Client: A tryptophan on a helix stands out at this site on inositol monophosphatase from Pseudomonadota, and my antibody Fv is modelled against it.

Target: MSTTGSQPSQSSEPTQLLHLVFGGELTSLEGITFRDLSKLDIVGIFPDYASAAMAWKAKAQQTVDSALTRYFIVHLHKLLQP

Starting design: VH: DVQLQESGPSLVKPSQTLSLTCSVTGDSIKSQNWSWIRKFPGNRLEYMGYVSSKGKAKYNPSLKSRISITRDTSKNQYYLDLNSVTTEDTATYYCANFFLDYWGQGTLVTVSA VL: DIVLTQSPATLSVTPGNSVSLSCRASQSVGRFLHWYQQKSHESPRLLIKFASELESGIPSRFSGSGSGTDFTLSINSVETEDFGMYFCQQDLGNLYTFGGGTKLEIK

Predicted starting complex, target first:
């Protein structure tokens, strides 16, 4: 009786963990209500957290002087269903 | 490889201005945002404010008009000035990037007569 | 002003045991909550970003969870090098705030 189910070739295959980065101007920092949905900045969908985080950092830094502009990383791969 | 180093006096008298310099090596400060943080005795951290890539600054309201954060891109340095200090301003002062993933070593500034 | 409340203030643990540290925000910060370690005579070191993303070079025994207002830092099988101060920090606002800290000390 085998109780070990190891996957012998799994460790070398790339895995896409899609992340969405987007942002816009909020009405306040006490919630996630955007002032104008037509002006949302859809930065992109990235294949891993590291590339999403780099895109997020660039946007957060560029928009720091806009007090109500915020960017978000969404773990899109956790939400997708075939 | 980004490195930050604080410099300035370790002792400042009450009512004077505390002035610190952060020297940045390994990257240009011109296109980035830069922070000052302090740690009080008793291990409380306080974010003091930042200067942006456009040269604008924003400050913790608790410091009101006592604080100024400026930069000199030709020297790759940015600065903290804190006016009218009291003994309650005794702390270890850190410079850091905007995302707080790069920190200087910190410099202890004591305010006493 | 976003207040972060950390508990407990001090946590005594025998090396090898696991611990959890709490950070509670006065309003939702989404996932804009980060964890730092600070040992004596050192600068703060980033451990966890965005509530749960382990920073490069940080041992896998560290993990973070939570979103909104309630966050947890967990350390599986505490090692002697882990003792020190732990702070949470929020960056939803551009004027960041820190929690009051939890001191992790040897029991």
């Amino acid at each position: 009786m085998s109780t070990t189910g190891s996957q012998p070739s799994q460790s070398s295959e790339p895995t896409q963990l899609l992340h969405l980065v987007f942002g816009g101007e909020l009405t306040s920092l006490e919630g996630i209500t955007f002032r104008d949905l037509s002006k949302l900045d859809i930065v992109g969908i990235f294949p891993d957290y590291a590339s999403a985080a780099m895109a997020w950092k660039a946007k957060a830094q560029q928009t720091v002087d806009s007090a109500l502009t915020r960017y978000f990383i969404v773990h899109l791969h956790k939400l997708l269903q075939p | 490889d980004v490195q930050l180093q604080e410099s300035g006096p370790s002792l400042v008298k009450p009512s004077q201005t505390l002035s610190l310099t952060c020297s940045v090596t390994g990257d240009s400060i011109k296109s980035q945002n830069w922070s000052w943080i302090r740690k009080f005795p008793g291990n409380r951290l306080e974010y003091m404010g930042y200067v942006s890539s456009k040269g604008k600054a924003k400050y913790n309201p608790s410091l009101k008009s006592r604080i100024s954060i400026t930069r000199d891109t030709s020297k790759n340095q940015y600065y903290l000035d804190l006016n009218s200090v009291t003994t309650e301003d005794t702390a270890t002062y850190y410079c850091a990037n905007f995302f707080l993933d790069y920190w200087g070593q910190g410099t202890l500034v004591t305010v006493s007569a | 002003d976003i207040v972060l409340t950390q508990s407990p203030a001090t946590l005594s643990v025998t090396p090898g045991n696991s611990v959890s540290l709490s950070c509670r925000a006065s309003q939702s910060v989404g996932r804009f909550l980060h964890w730092y370690q600070q040992k004596s005579h050192e600068s703060p070191r980033l451990l966890i970003k965005f509530a749960s993303e382990l920073e490069s070079g940080i041992p896998s025994r560290f993990s973070g969870s939570g979103s909104g207002t309630d966050f947890t830092l967990s350390i599986n099988s505490v090692e002697t090098e882990d003792f020190g101060m732990y702070f949470c920090q929020q960056d939803l606002g551009n004027l960041y705030t820190f929690g009051g800290g939890t001191k992790l000390e040897i029991k």

Consultant: That is target W56. The structures are computer models, and every effect on binding is predicted from them, not measured. Numbering runs sequentially along each chain, not by an antibody scheme.

Client: What does heavy-chain S52T do in the first round?

Consultant: It gives a much poorer predicted binder. This CDR-H2 serine hydrogen-bonds to target D65, and with threonine the antibody cannot be placed reliably. The extra methyl may crowd a tight polar contact. Serine stays.

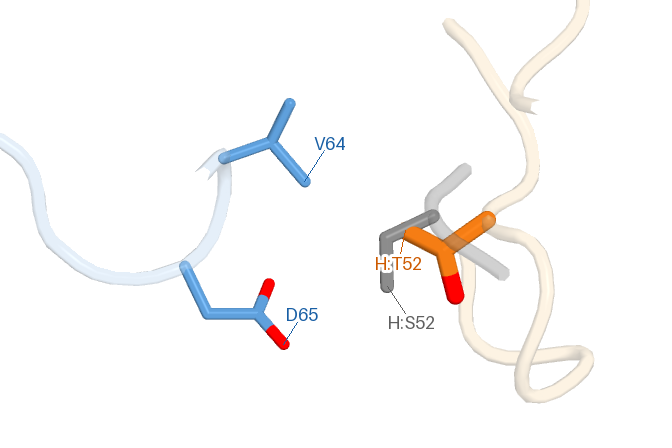
Heavy-chain S52T near target V64 and D65, with the old side chain gray, the new one orange and target residues blue. Only one of the repeated predictions is pictured each time, with dashes for its possible hydrogen bonds; only those that persist from model to model count as bonds in the text.

Client: And heavy-chain K54G, in the same loop?

Consultant: Predicted binding is about unchanged. Lysine only grazes target D65 and glycine makes no lasting contact, so little seems at stake. The starting design remains the running best.

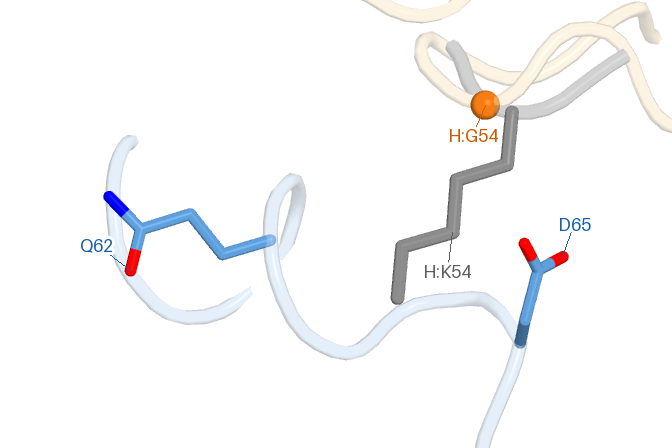
Heavy-chain K54G near target Q62 and D65.

Client: What about heavy-chain Y50D with light-chain F50G?

Consultant: That variant is a far poorer predicted binder, with no dependable pose, and is dropped. The tyrosine lies against target V64 and hydrogen-bonds to its backbone, while the phenylalanine meets target Y49 and W56. Removing both rings probably costs much packing, though their shares cannot be separated.

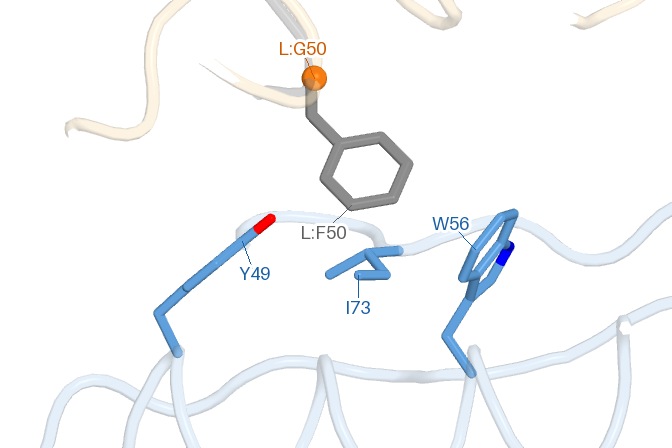
Light-chain F50G, overlaid on the earlier pose, with target Y49, W56 and I73.

Client: How does light-chain N94K fare?

Consultant: It makes a better predicted binder and becomes the running best. In CDR-L3, asparagine touches target V64 and hydrogen-bonds to its backbone. Lysine keeps both contacts, adds bonds to the backbone of target T63 and S66, and rests against target R70. Light-chain K49 also meets target Y49. These gains apparently outweigh having a positive charge close to the arginine.

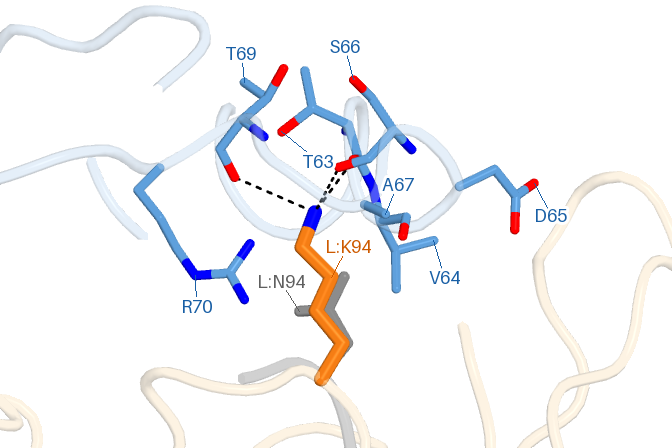
Light-chain N94K among target T63, V64, S66 and R70.

Client: Suppose we pair light-chain F50Y and E53F.

Consultant: The result is a much poorer predicted binder, so neither is kept. In the running best's CDR-L2, F50 contacts target W56, while E53 touches target Y49 and hydrogen-bonds to target H75. The variant has no trustworthy pose, leaving added bulk and a lost polar partner as guesses.

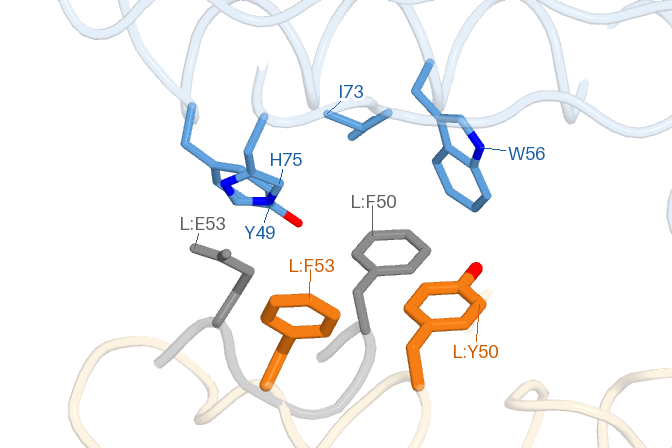
Light-chain F50Y and E53F with target Y49, W56, I73 and H75.

Client: And light-chain E53T alone?

Consultant: A poorer predicted binder, so glutamate stays. Threonine only brushes target Y49 and loses the bond to target H75, probably for lack of reach. Elsewhere, target R70 trades its packing with light-chain K94 for light-chain F32.

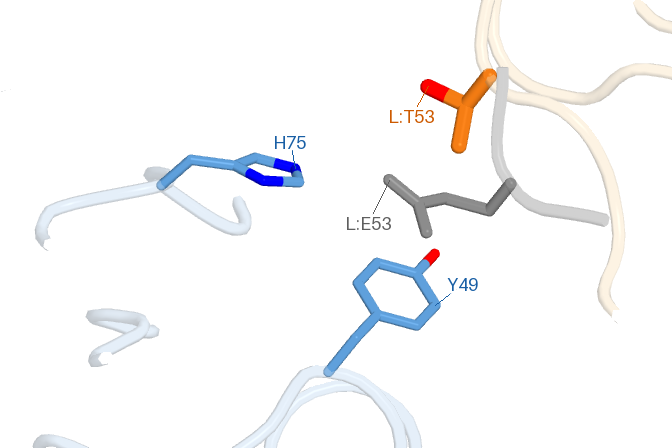
Light-chain E53T beside target Y49 and H75.

Client: What comes of heavy-chain S52R with F99L?

Consultant: They yield a far poorer predicted binder and are set aside. Serine supplies the bond to target D65, and F99 in CDR-H3 spans target W56, K57, A60 and Q61 on the helix. No reliable pose emerges. Arginine may be too large, leucine may cover too little, or both.

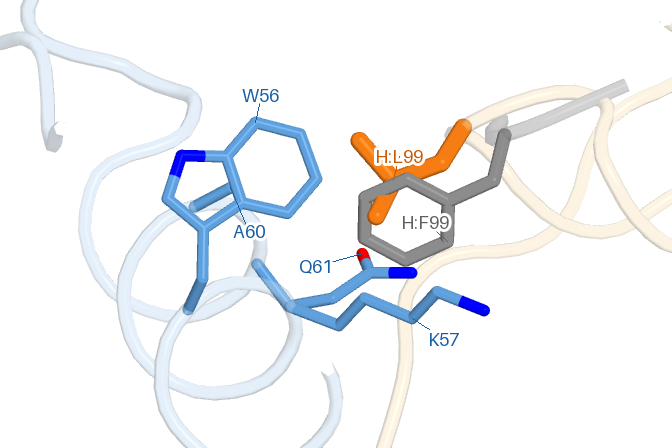
Heavy-chain F99L with target W56, K57, A60 and Q61.

Client: How about heavy-chain Q32L with light-chain F32Y?

Consultant: This round produces a poorer predicted binder, and the running best stands. In CDR-H1, leucine touches target Q61 as glutamine does. In CDR-L1, the ring shifts from target F72 to R70. Light-chain D91 gains a backbone hydrogen bond to that arginine, but light-chain K94 loses its bonds to the target backbone. That rearrangement may be the cost, although neither swap is isolated.

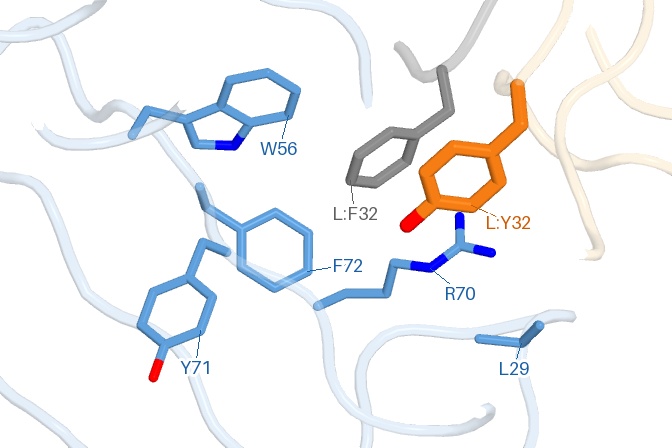
Light-chain F32Y among target L29, W56, R70, Y71 and F72.

Client: What happens with light-chain G30I and G93D?

Consultant: Together they give a better predicted binder, and both carry forward. Glycine at position 30 has no stable contact, whereas isoleucine reaches target I32 and F72. Position 93 only skims target L29 and R70 either way. The new hydrophobic packing is a plausible cause, but the aspartate could contribute.

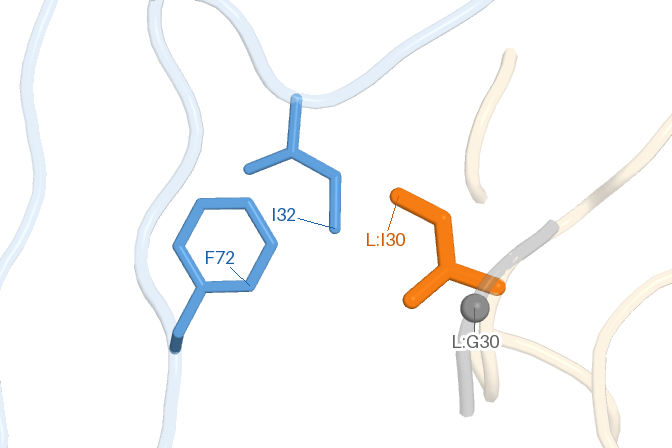
Light-chain G30I beside target I32 and F72.

Client: And heavy-chain Q32K with light-chain R31Y?

Consultant: This is a better predicted binder and the new running best. Lysine keeps glutamine's contact with target Q61. Tyrosine replaces an arginine that has no steady partner and hydrogen-bonds to the backbone of target I73, in a strand. Light-chain F50 also gains packing against target Y49 and I73. The light chain may sit more snugly, but credit belongs to the pair.

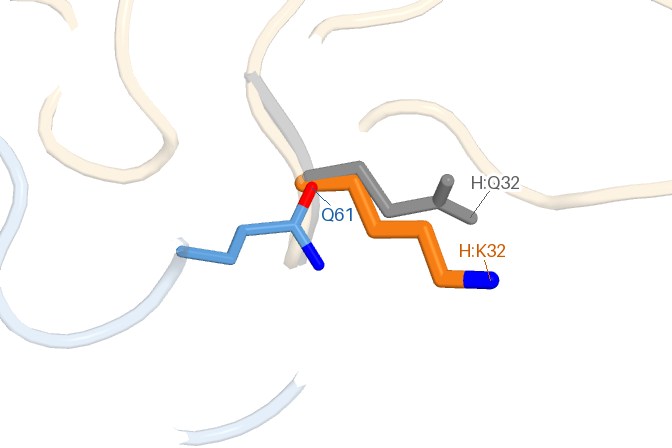
Heavy-chain Q32K beside target Q61.

Client: What does light-chain L92V do?

Consultant: It leaves a poorer predicted binder, so leucine is retained. Valine preserves the contact with target L29 and the backbone hydrogen bond to target R70, but no longer packs against that arginine. Light-chain I30 also loses target F72. Leucine's extra length seems to matter.

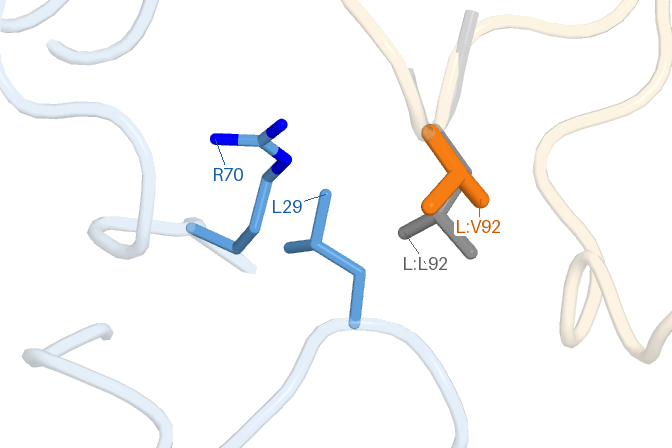
Light-chain L92V with target L29 and R70.

Client: How do heavy-chain K32L and light-chain Y31I compare?

Consultant: The variant is neither a better nor a poorer predicted binder, and is not adopted. Leucine still meets target Q61, while isoleucine gives up the bond to target I73 and hardly reaches it. That bond may be dispensable, unless the swaps offset each other.

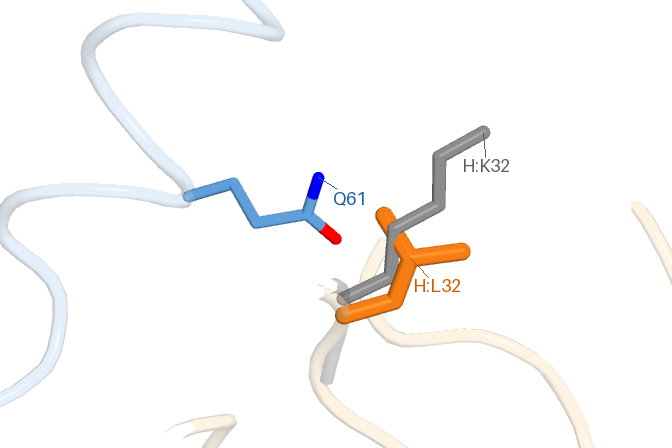
Heavy-chain K32L beside target Q61.

Client: What about light-chain K49W with E53V?

Consultant: Predicted binding stays about level, so the running best holds. At framework position 49, lysine scarcely meets target Y49, whereas tryptophan hydrogen-bonds to it and leans on target K57. Valine keeps contact with target Y49 but cannot bond to target H75. Light-chain Q27 gains a bond to the backbone of target L29, and the charge of light-chain K94 is no longer close to target R70. Gains and losses may cancel.

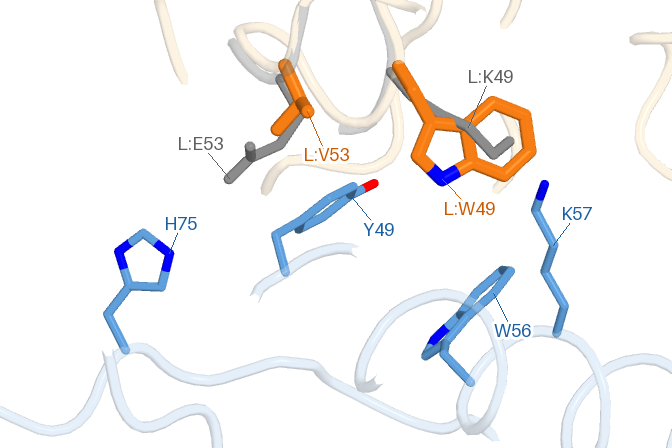
Light-chain K49W and E53V with target Y49, W56, K57 and H75.

Client: And light-chain Y31F with K94H?

Consultant: A better predicted binder results, and both swaps are kept. Phenylalanine exchanges the bond to target I73 for packing against target F72. Histidine touches target V64 and R70 as does lysine, whose earlier backbone bonds are already absent. Being mostly neutral, histidine probably eases repulsion from the arginine. Either swap could drive the gain.

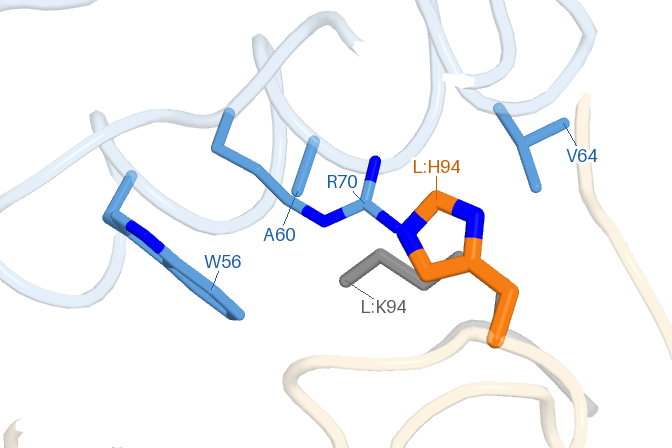
Light-chain K94H among target W56, A60, V64 and R70.

Client: What follows from heavy-chain N33F with F99L?

Consultant: That pair makes a much poorer predicted binder and is rejected. N33 in CDR-H1 touches target V64 and hydrogen-bonds with target Q61, using backbone atoms on each side. Phenylalanine lacks its polar side chain, and leucine removes the ring lying on the target helix. Without a credible pose, the cause is uncertain. F99L is never tried alone.

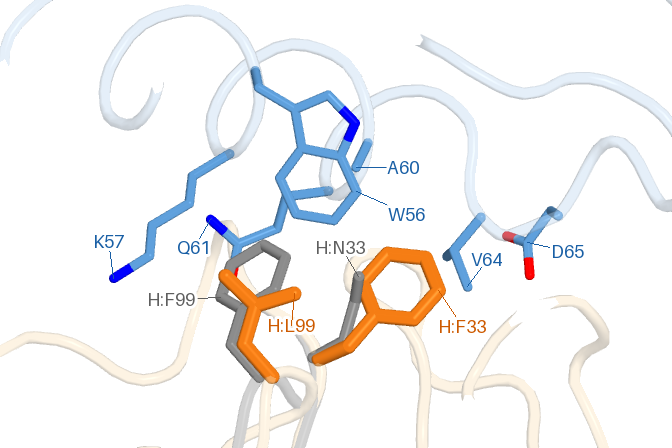
Heavy-chain N33F and F99L, overlaid on the earlier pose, with target W56, K57, A60, Q61 and V64.

Client: Which design is best overall?

Consultant: The one carrying heavy-chain Q32K and light-chain G30I, R31F, G93D and N94H. It is a far better predicted binder than the start, with a confidently modelled interface.

Final design: VH: DVQLQESGPSLVKPSQTLSLTCSVTGDSIKSKNWSWIRKFPGNRLEYMGYVSSKGKAKYNPSLKSRISITRDTSKNQYYLDLNSVTTEDTATYYCANFFLDYWGQGTLVTVSA VL: DIVLTQSPATLSVTPGNSVSLSCRASQSVIFFLHWYQQKSHESPRLLIKFASELESGIPSRFSGSGSGTDFTLSINSVETEDFGMYFCQQDLDHLYTFGGGTKLEIK

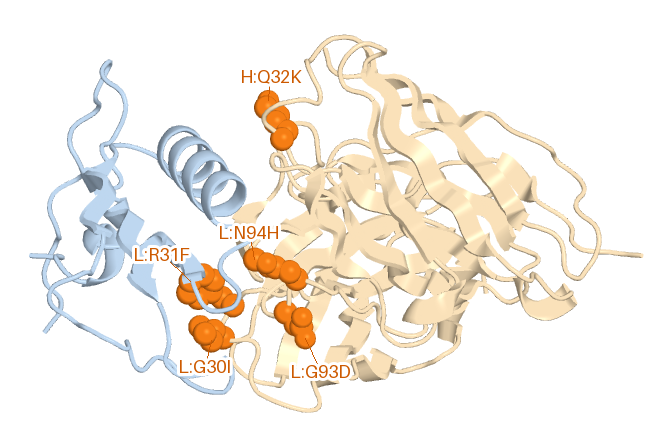
The final complex, with the target pale blue, the binder pale orange and side chains that differ from the start as orange spheres.

Client: So what does this target want from a binder?

Consultant: The predictions favor aromatic rings around target W56, supplied by heavy-chain F99 and light-chain F32 and F50, with heavy-chain Y50 and F98 against target V64. They also favor hydrophobic light-chain residues at 30 and 31 to cover target I32 and F72, although that evidence comes from paired swaps. Beside target R70, the preferred light chain has leucine at 92 and histidine at 94.

The polar contacts to preserve are heavy-chain S52 with target D65, heavy-chain N33 with target Q61, and light-chain E53 with target H75, though the last may be replaceable given other contacts. Heavy-chain D101 forms a salt bridge with target K57 but is never varied.

The predictions argue against enlarging heavy-chain S52, shortening light-chain L92 or E53 on their own, and combinations that strip rings from the aromatic core.